The target is a cyclophilin TM1367-like domain-containing protein from bacteria.

Target sequence: MPTTVIIKTGALIIPAELNDSLSAKKLRTLLPLELSMSRWGDEYYGDCGIDVELSQEAREVMEVGELAVWPAGKALCIFFGPTPVSSGIEPRAVSPVNPVGKLTGHYDVMKKLGSSVHVRIEISK

Starting minibinder sequence: GLELLKKLFEAFKEAKDDDEFKEYLREKFKGVKEPEDMVEVIKNAEKDYKEAPEELKKQPEKLRKFFTFLKMFLGDLLAEIRERKKKQ

The two are predicted to dock like this:
Amino acid sequence: MPTTVIIKTGALIIPAELNDSLSAKKLRTLLPLELSMSRWGDEYYGDCGIDVELSQEAREVMEVGELAVWPAGKALCIFFGPTPVSSGIEPRAVSPVNPVGKLTGHYDVMKKLGSSVHVRIEISK
Amino acid sequence: GLELLKKLFEAFKEAKDDDEFKEYLREKFKGVKEPEDMVEVIKNAEKDYKEAPEELKKQPEKLRKFFTFLKMFLGDLLAEIRERKKKQ
């Protein structure tokens, strides 16, 4: 059962949908979540305290707009374009991450954000 | 191995800023010339981190911050190696 969430950073409000994976269900239990995220190419990542194991669905190659969690860093990741380890235009994590959802709104503006952002993530009605 | 991870963690704690630690890492891994060798370094570092002994886990948040920084910067070094191989 997918969960609709909103991601707020500054004046931006970006809708997203969490999938039904165990990692996504665990992430939902942490909402509302506030965290600082660091930029790495067209990825933001930040420690959210999530405690999960690497899943069978883990991937390095991601889709534009995909949300994922990185278990070792207890981190939430948001991919919106190529990263330093991408071989082309595809988003790519440095090591496998658990997909947990996708952005469903206008995320092109994320490319204009800076080296770090503060985000709040909450369940949408 | 684990001794390398311990040495890197101590260097992380001793560095005065991120740039000093990045310089340390560049020097430490300057001999890694093939992309697959850097991939192996990253995999082994993550394995050692997951298996870290109790003495390292006494500072769990600092250890996690260290490892996150390490992994991302090793990814930057991997990207540099791949770029050099494209140019020959």
């Amino acid at each position: 059962m997918p969960t609709t969430v909103i991601i707020k950073t500054g004046a931006l409000i970006i809708p997203a949908e969490l999938n039904d994976s165990l990692s996504a269900k665990k992430l939902r239990t942490l909402l509302p979540l506030e965290l600082s995220m660091s930029r790495w190419g067209d990825e933001y990542y930040g420690d959210c305290g999530i405690d999960v194991e690497l899943s069978q669905e883990a991937r390095e190659v991601m889709e534009v707009g995909e949300l994922a969690v990185w278990p070792a860093g207890k981190a939430l990741c948001i991919f919106f374009g190529p990263t330093p380890v991408s071989s082309g235009i595809e988003p790519r994590a440095v090591s496998p991450v658990n997909p947990v959802g996708k952005l469903t709104g206008h995320y092109d503006v994320m490319k204009k954000l800076g080296s770090s952002v503060h985000v709040r993530i909450e369940i949408s009605k | 191995g684990l001794e390398l991870l311990k040495k890197l963690f101590e260097a992380f704690k001793e560095a005065k800023d991120d740039d000093e630690f990045k310089e340390y890492l560049r020097e430490k891994f300057k001999g890694v010339k093939e992309p697959e060798d850097m991939v192996e370094v990253i995999k082994n570092a993550e394995k050692d981190y997951k298996e870290a002994p109790e003495e390292l886990k006494k500072q769990p948040e600092k250890l996690r911050k260290f490892f996150t920084f390490l992994k991302m910067f090793l990814g930057d070094l991997l990207a540099e190696i791949r770029e050099r191989k494209k140019k020959q």

Every structure and binding effect described here was predicted by computation, not measured.

## Mutant 1: positions 71 and 82

Changing K to F at position 71 and R to F at position 82 was predicted to weaken binding greatly. In the starting design, K71 lay against target W70 and V94 and hydrogen-bonded to S95, while binder R82 bonded to the backbone of target V85. Phenylalanine side chains can make neither bond, which may have mattered, but the mutant could not be placed reliably on the target.

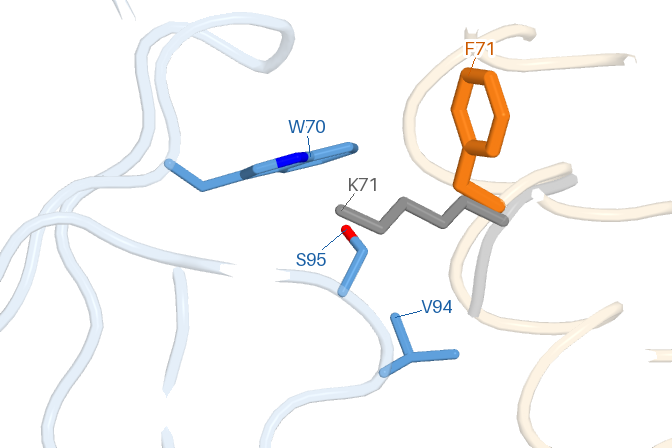
K to F at position 71, overlaid on the earlier pose, with the old side chain gray, the new one orange and target W70, V94 and S95 blue. Only one of the repeated predictions is pictured each time, with dashes for its possible hydrogen bonds; the text goes by what most predictions agree on, which may be fewer bonds.

## Mutant 2: positions 46 and 75

E to K at position 46, with G to P at position 75, was predicted to weaken binding sharply. E46 had hydrogen-bonded to target S95, and G75 had only grazed target W40, V85 and V94. No dependable complex emerged. Proline may have distorted the binder's main contact helix, though the charge reversal could also have been responsible.

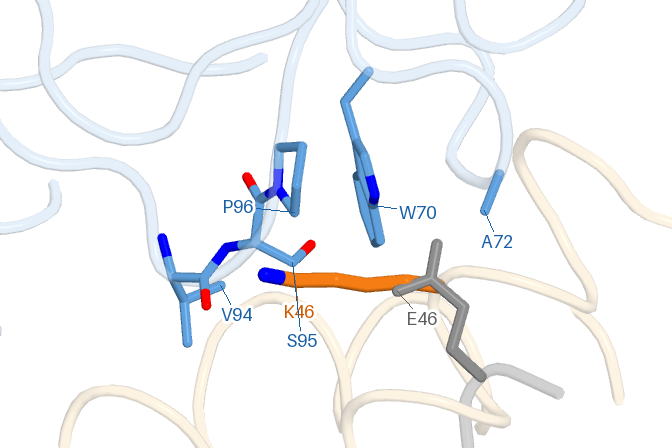
E to K at position 46, overlaid on the earlier pose near target S95 and P96.

## Mutant 3: positions 68 and 82

Together, T to I at position 68 and R to K at position 82 were predicted to weaken binding. I68 kept threonine's contacts with target Y45 and W70 and added G73. The shorter K82 lost the bond to target V85 and found no lasting partner, a loss that plausibly outweighed the extra packing.

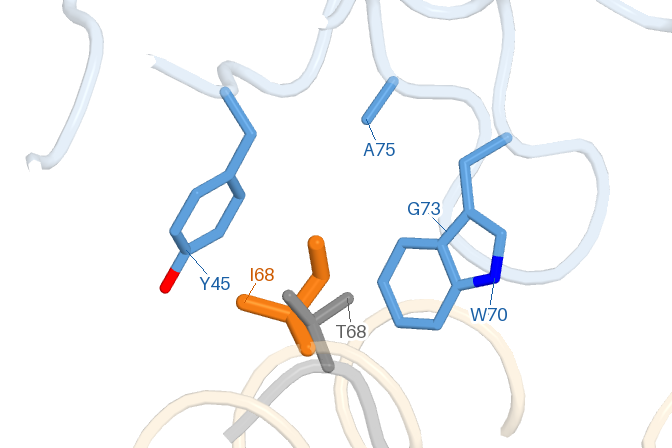
T to I at position 68, beside target Y45, W70 and G73.

## Mutant 4: positions 64 and 71

With R to L at position 64 and K to R at position 71, predicted binding was much weaker than in the starting design. R64 had formed a salt bridge with target D47 and rested against G73 and K74. Leucine cannot supply that charge, and arginine at 71 is bulkier than lysine. Without a trustworthy pose, either remained a possible cause.

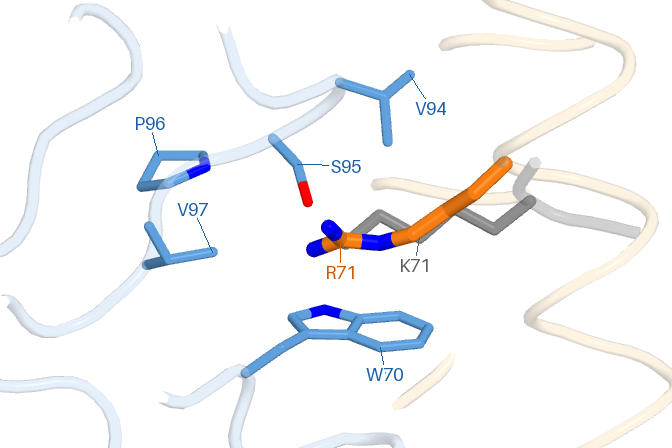
K to R at position 71, overlaid on the earlier pose near target W70, V94 and S95.

## Mutant 5: positions 68 and 71

Pairing T to I at position 68 with K to E at position 71 was predicted to weaken binding severely. Both original residues had touched target W70, and their replacements could not be located with confidence. Because I68 had kept its contacts in mutant 3, suspicion fell more on glutamate, whose carboxylate may suit the nonpolar target W70 and V94 poorly.

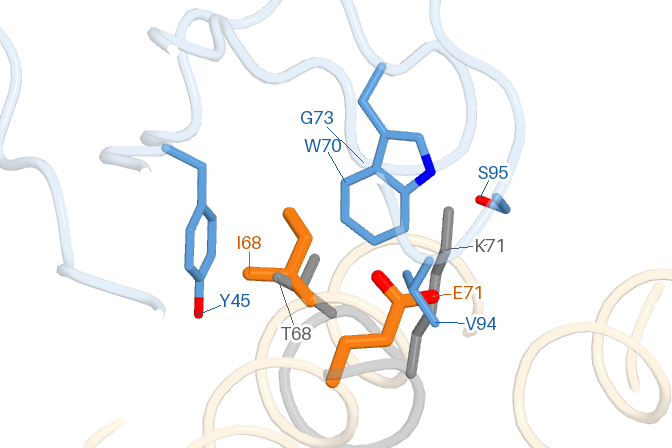
K to E at position 71 and T to I at position 68, with target Y45, W70 and V94.

## Mutant 6: positions 71 and 72

K to M at position 71 and M to K at position 72 were predicted to strengthen binding greatly. M71 gave up the hydrogen bond to target S95 but stayed against W70 and V94. Binder K72 preserved methionine's packing with target W40 and Y45, adding a salt bridge to E43 and a backbone hydrogen bond to W40. Elsewhere, binder F67 reached target A72, and binder R64 came near the like-charged target K74.

The swap probably put a flexible, uncharged chain on a nonpolar patch while moving the charge to where it had a partner, although neither edit was tested alone. This mutant became the running best, and both edits were carried forward.

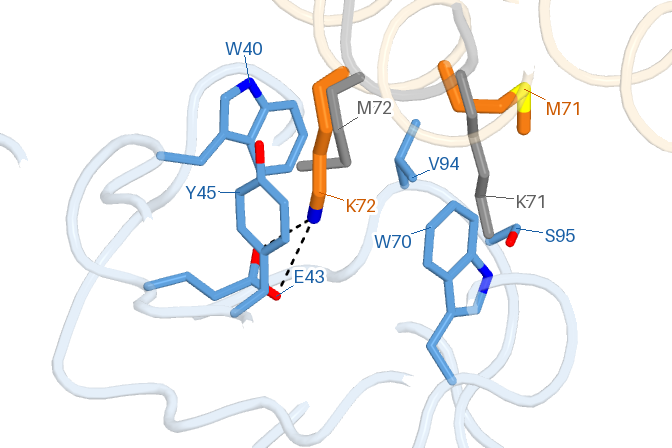
K to M at position 71 and M to K at position 72, with target W40, E43, Y45, W70 and V94.

## Mutant 7: positions 71 and 78

Changing M to K at position 71 and L to K at position 78 left predicted binding far weaker than in the running best. M71 had covered target W70 and V94, and L78 had leaned on target V85. The binder now sat differently, with K71 bonding to target S38 and K78 making no stable contact. Charging two hydrophobic contact points probably made the earlier arrangement too costly.

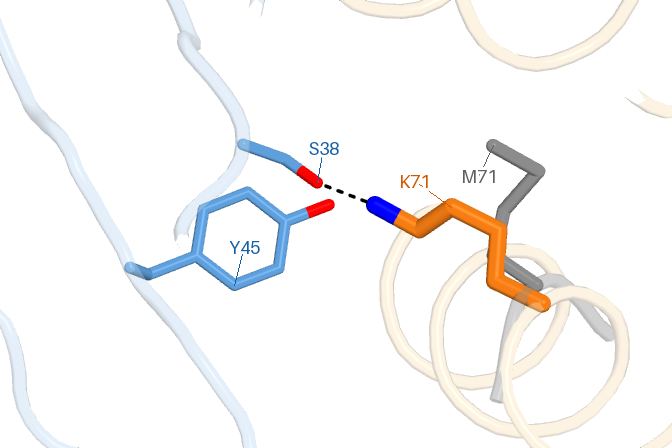
M to K at position 71 near target S38 and Y45, with the old binder overlaid on the new pose.

## Mutant 8: positions 46 and 76

E to Q at position 46 plus D to S at position 76 was predicted to weaken binding substantially. Q46 lost the hydrogen bond to target S95 and merely brushed S95 and P96. S76 still bonded to target W40, as aspartate had, but binder L78 slipped off target V85. One or both carboxylates may have helped to seat the binder.

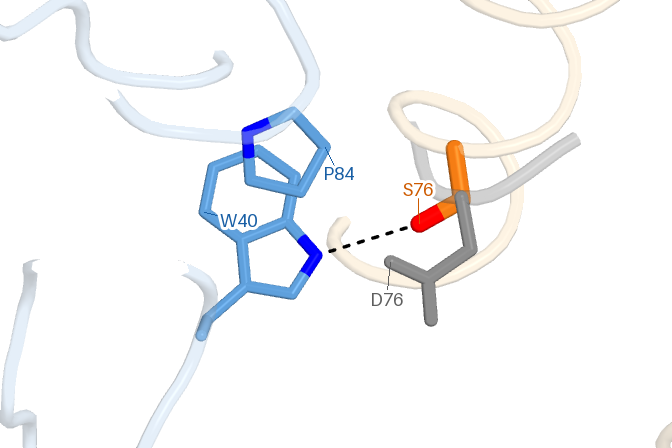
D to S at position 76, beside target W40 and P84.

## Mutant 9: positions 46 and 64

For E to S at position 46 and R to K at position 64, the prediction was much weaker binding. The binder took a different pose, in which S46 no longer held target S95. K64 left arginine's partner, target D47, to pair with E43 and lie against W40, Y45 and V94. Keeping a positive charge at 64 was not enough to preserve the pose in this combination.

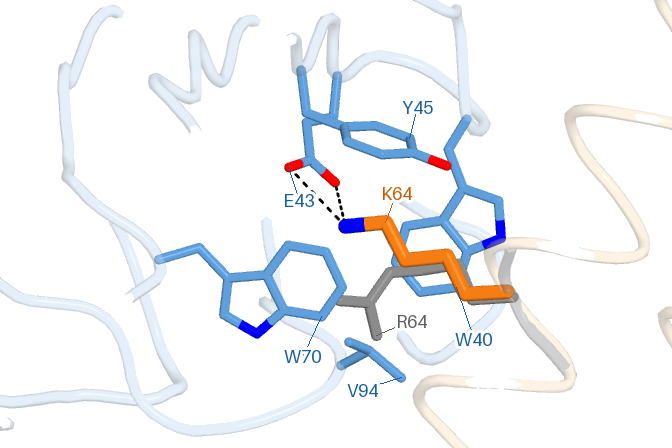
R to K at position 64 near target W40, E43 and Y45, with the old binder overlaid on the new pose.

## Mutant 10: positions 46 and 60

Combining E to D at position 46 with P to S at position 60 was predicted to strengthen binding. D46 kept the hydrogen bond to target S95 and now also nestled against it, while binder K43 gained a salt bridge with target E60. The shorter acid may have let their shared helix settle closer. Binder position 60, in a loop, had no persistent target contact before or after, though an indirect effect was possible. Both edits joined the running best.

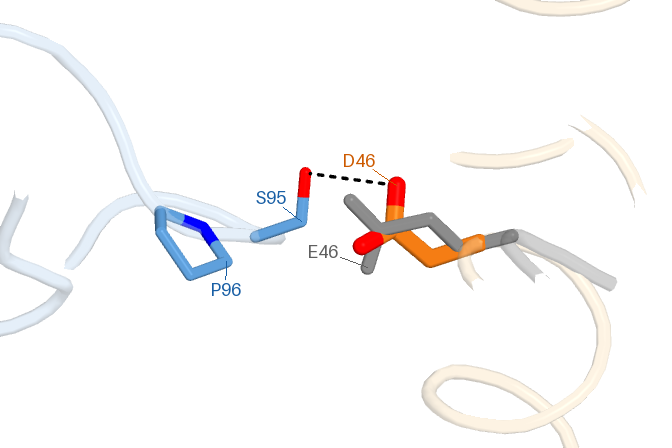
E to D at position 46, beside target S95 and P96.

## Mutant 11: positions 46 and 71

D to E at position 46 and M to E at position 71 were predicted to weaken binding drastically. No reliable pose was found. Glutamate at 46 had bonded to target S95 in earlier designs, so the likelier problem was replacing methionine with an acid against target W70 and V94, echoing mutant 5.

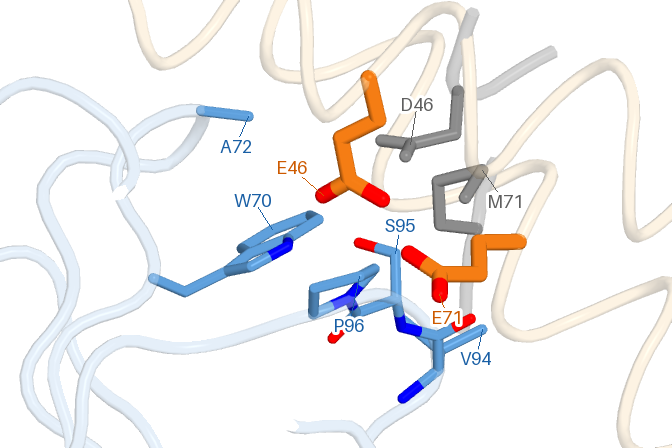
M to E at position 71 and D to E at position 46, overlaid on the earlier pose near target W70, V94 and S95.

## Mutant 12: positions 71 and 82

M to A at position 71, alongside R to Q at position 82, brought a large predicted weakening of binding. R82 had been bonding to the backbone of target V85 and S86 and touching S87. The mutant's placement was uncertain, but alanine was probably too small to cover target W70 and V94, and glutamine lacks arginine's reach and charge.

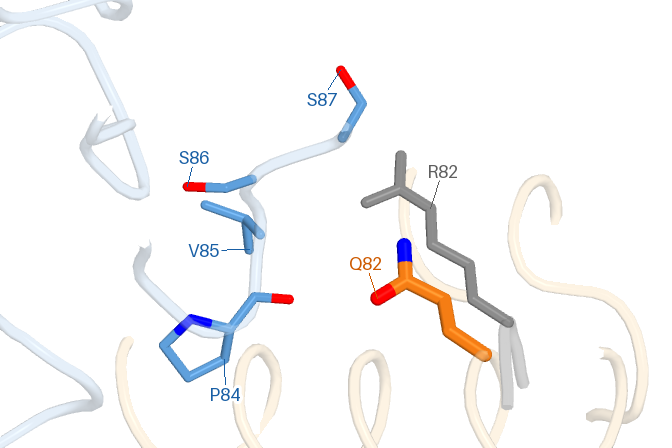
R to Q at position 82, with target P84, V85, S86 and S87.

## Mutant 13: positions 46 and 64

The edits D to F at position 46 and R to Y at position 64 were predicted to weaken binding heavily. F46 lay against target Y45 and W70 instead of bonding to S95, and Y64 met target S38 instead of pairing with D47. The new aromatic contacts apparently did not repay the loss of two polar anchors.

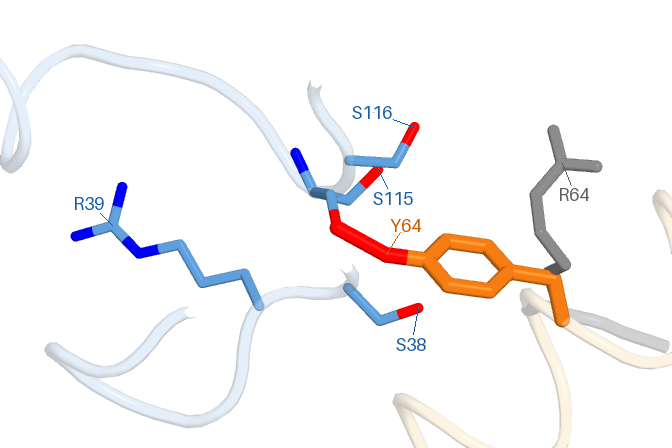
R to Y at position 64 near target S38 and R39, with the old binder overlaid on the new pose.

## Mutant 14: positions 76 and 79

With D to I at position 76 and A to S at position 79, binding was predicted to weaken greatly. I76 traded the hydrogen bond to target W40 for packing against W40 and P84, while S79 touched target P84 as alanine had. The disturbance seemed to spread: binder K43, F67 and T68 lost their contacts with target E60, W70 and Y45, respectively. Binder K72 gained contact with target W70, but binder E61 approached the like-charged target D47.

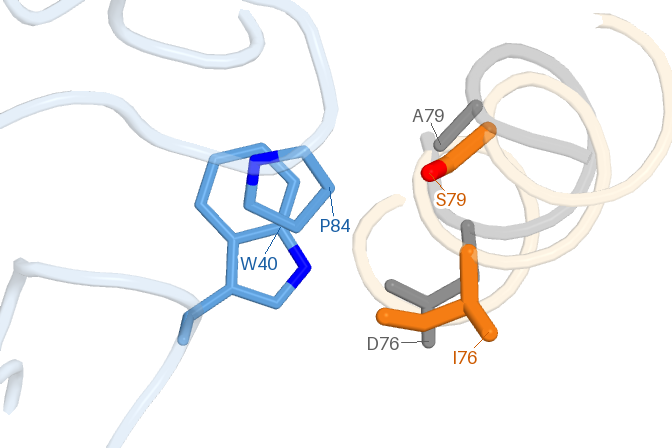
D to I at position 76 and A to S at position 79, beside target W40 and P84.

## Mutant 15: positions 72 and 79

K to R at position 72 and A to M at position 79 were predicted to leave binding essentially unchanged. R72 reproduced lysine's contacts with target W40, Y45 and E43, and M79 rested on target P84 like alanine. Both sites appeared to accept a larger residue of similar character. Neither edit was carried forward.

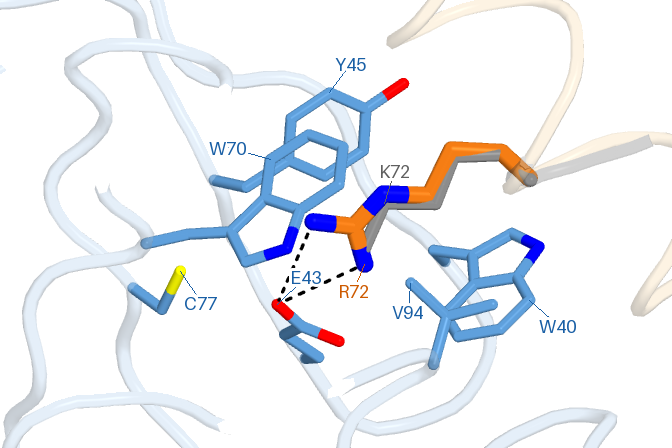
K to R at position 72, among target W40, E43 and Y45.

## Mutant 16: positions 49 and 78

Y to H at position 49 with L to N at position 78 was predicted to weaken binding sharply. Y49 had touched target A72 and bonded to its backbone, and L78 had covered target V85. Neither replacement held a contact, perhaps because histidine was too short and asparagine too polar. Binder T68 also lost target Y45, and binder R82 lost its bond to target V85.

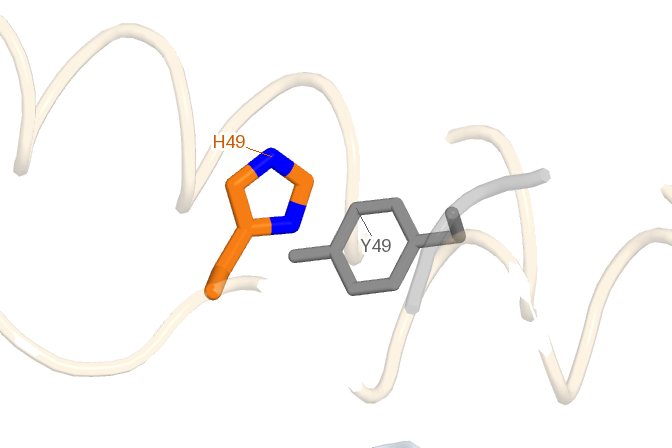
Y to H at position 49, with the old binder overlaid on the new pose.

## What the target wants from a binder

The overall best was mutant 10, predicted to bind far more strongly than the starting design, with a confidently modelled interface. It carried E to D at position 46, P to S at position 60, K to M at position 71 and M to K at position 72.

Final sequence: GLELLKKLFEAFKEAKDDDEFKEYLREKFKGVKEPEDMVEVIKNADKDYKEAPEELKKQSEKLRKFFTFLMKFLGDLLAEIRERKKKQ

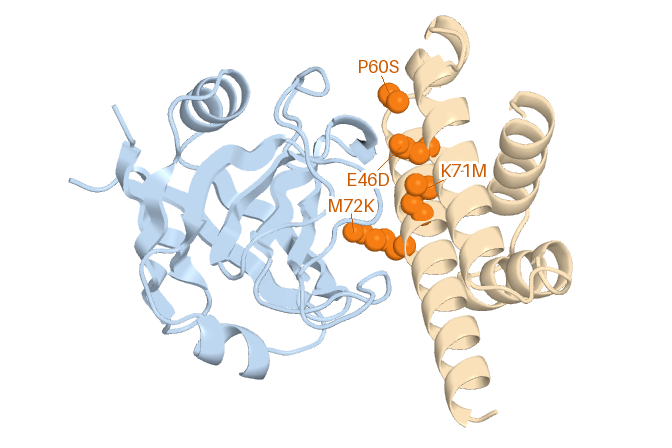
The final complex, with the target pale blue, the binder pale orange and side chains that differ from the start as orange spheres.

Because edits came in pairs, preferences at single positions are inferences. At the centre, the predictions favored methionine at 71 against target W70 and V94, supported by binder F67 and T68, and lysine or arginine at 72 to cross target W40 and Y45 and pair with E43.

Around that centre, they favored an acid at 46, preferably aspartate, for target S95, tyrosine at 49 for target A72, and aspartate at 76 for target W40. Binder K43 and R64 supplied salt bridges to target E60 and D47. The target loop from P84 to S87 was best met by leucine at 78, alanine or methionine at 79, and arginine at 82.

The predictions disfavored mutants with a charged, tiny or aromatic residue at 71, a polar residue at 78, or proline within the main contact helix. They also argued against replacing either binder arginine, at 64 or 82, even with lysine, and against trading the polar anchors for extra hydrophobic bulk.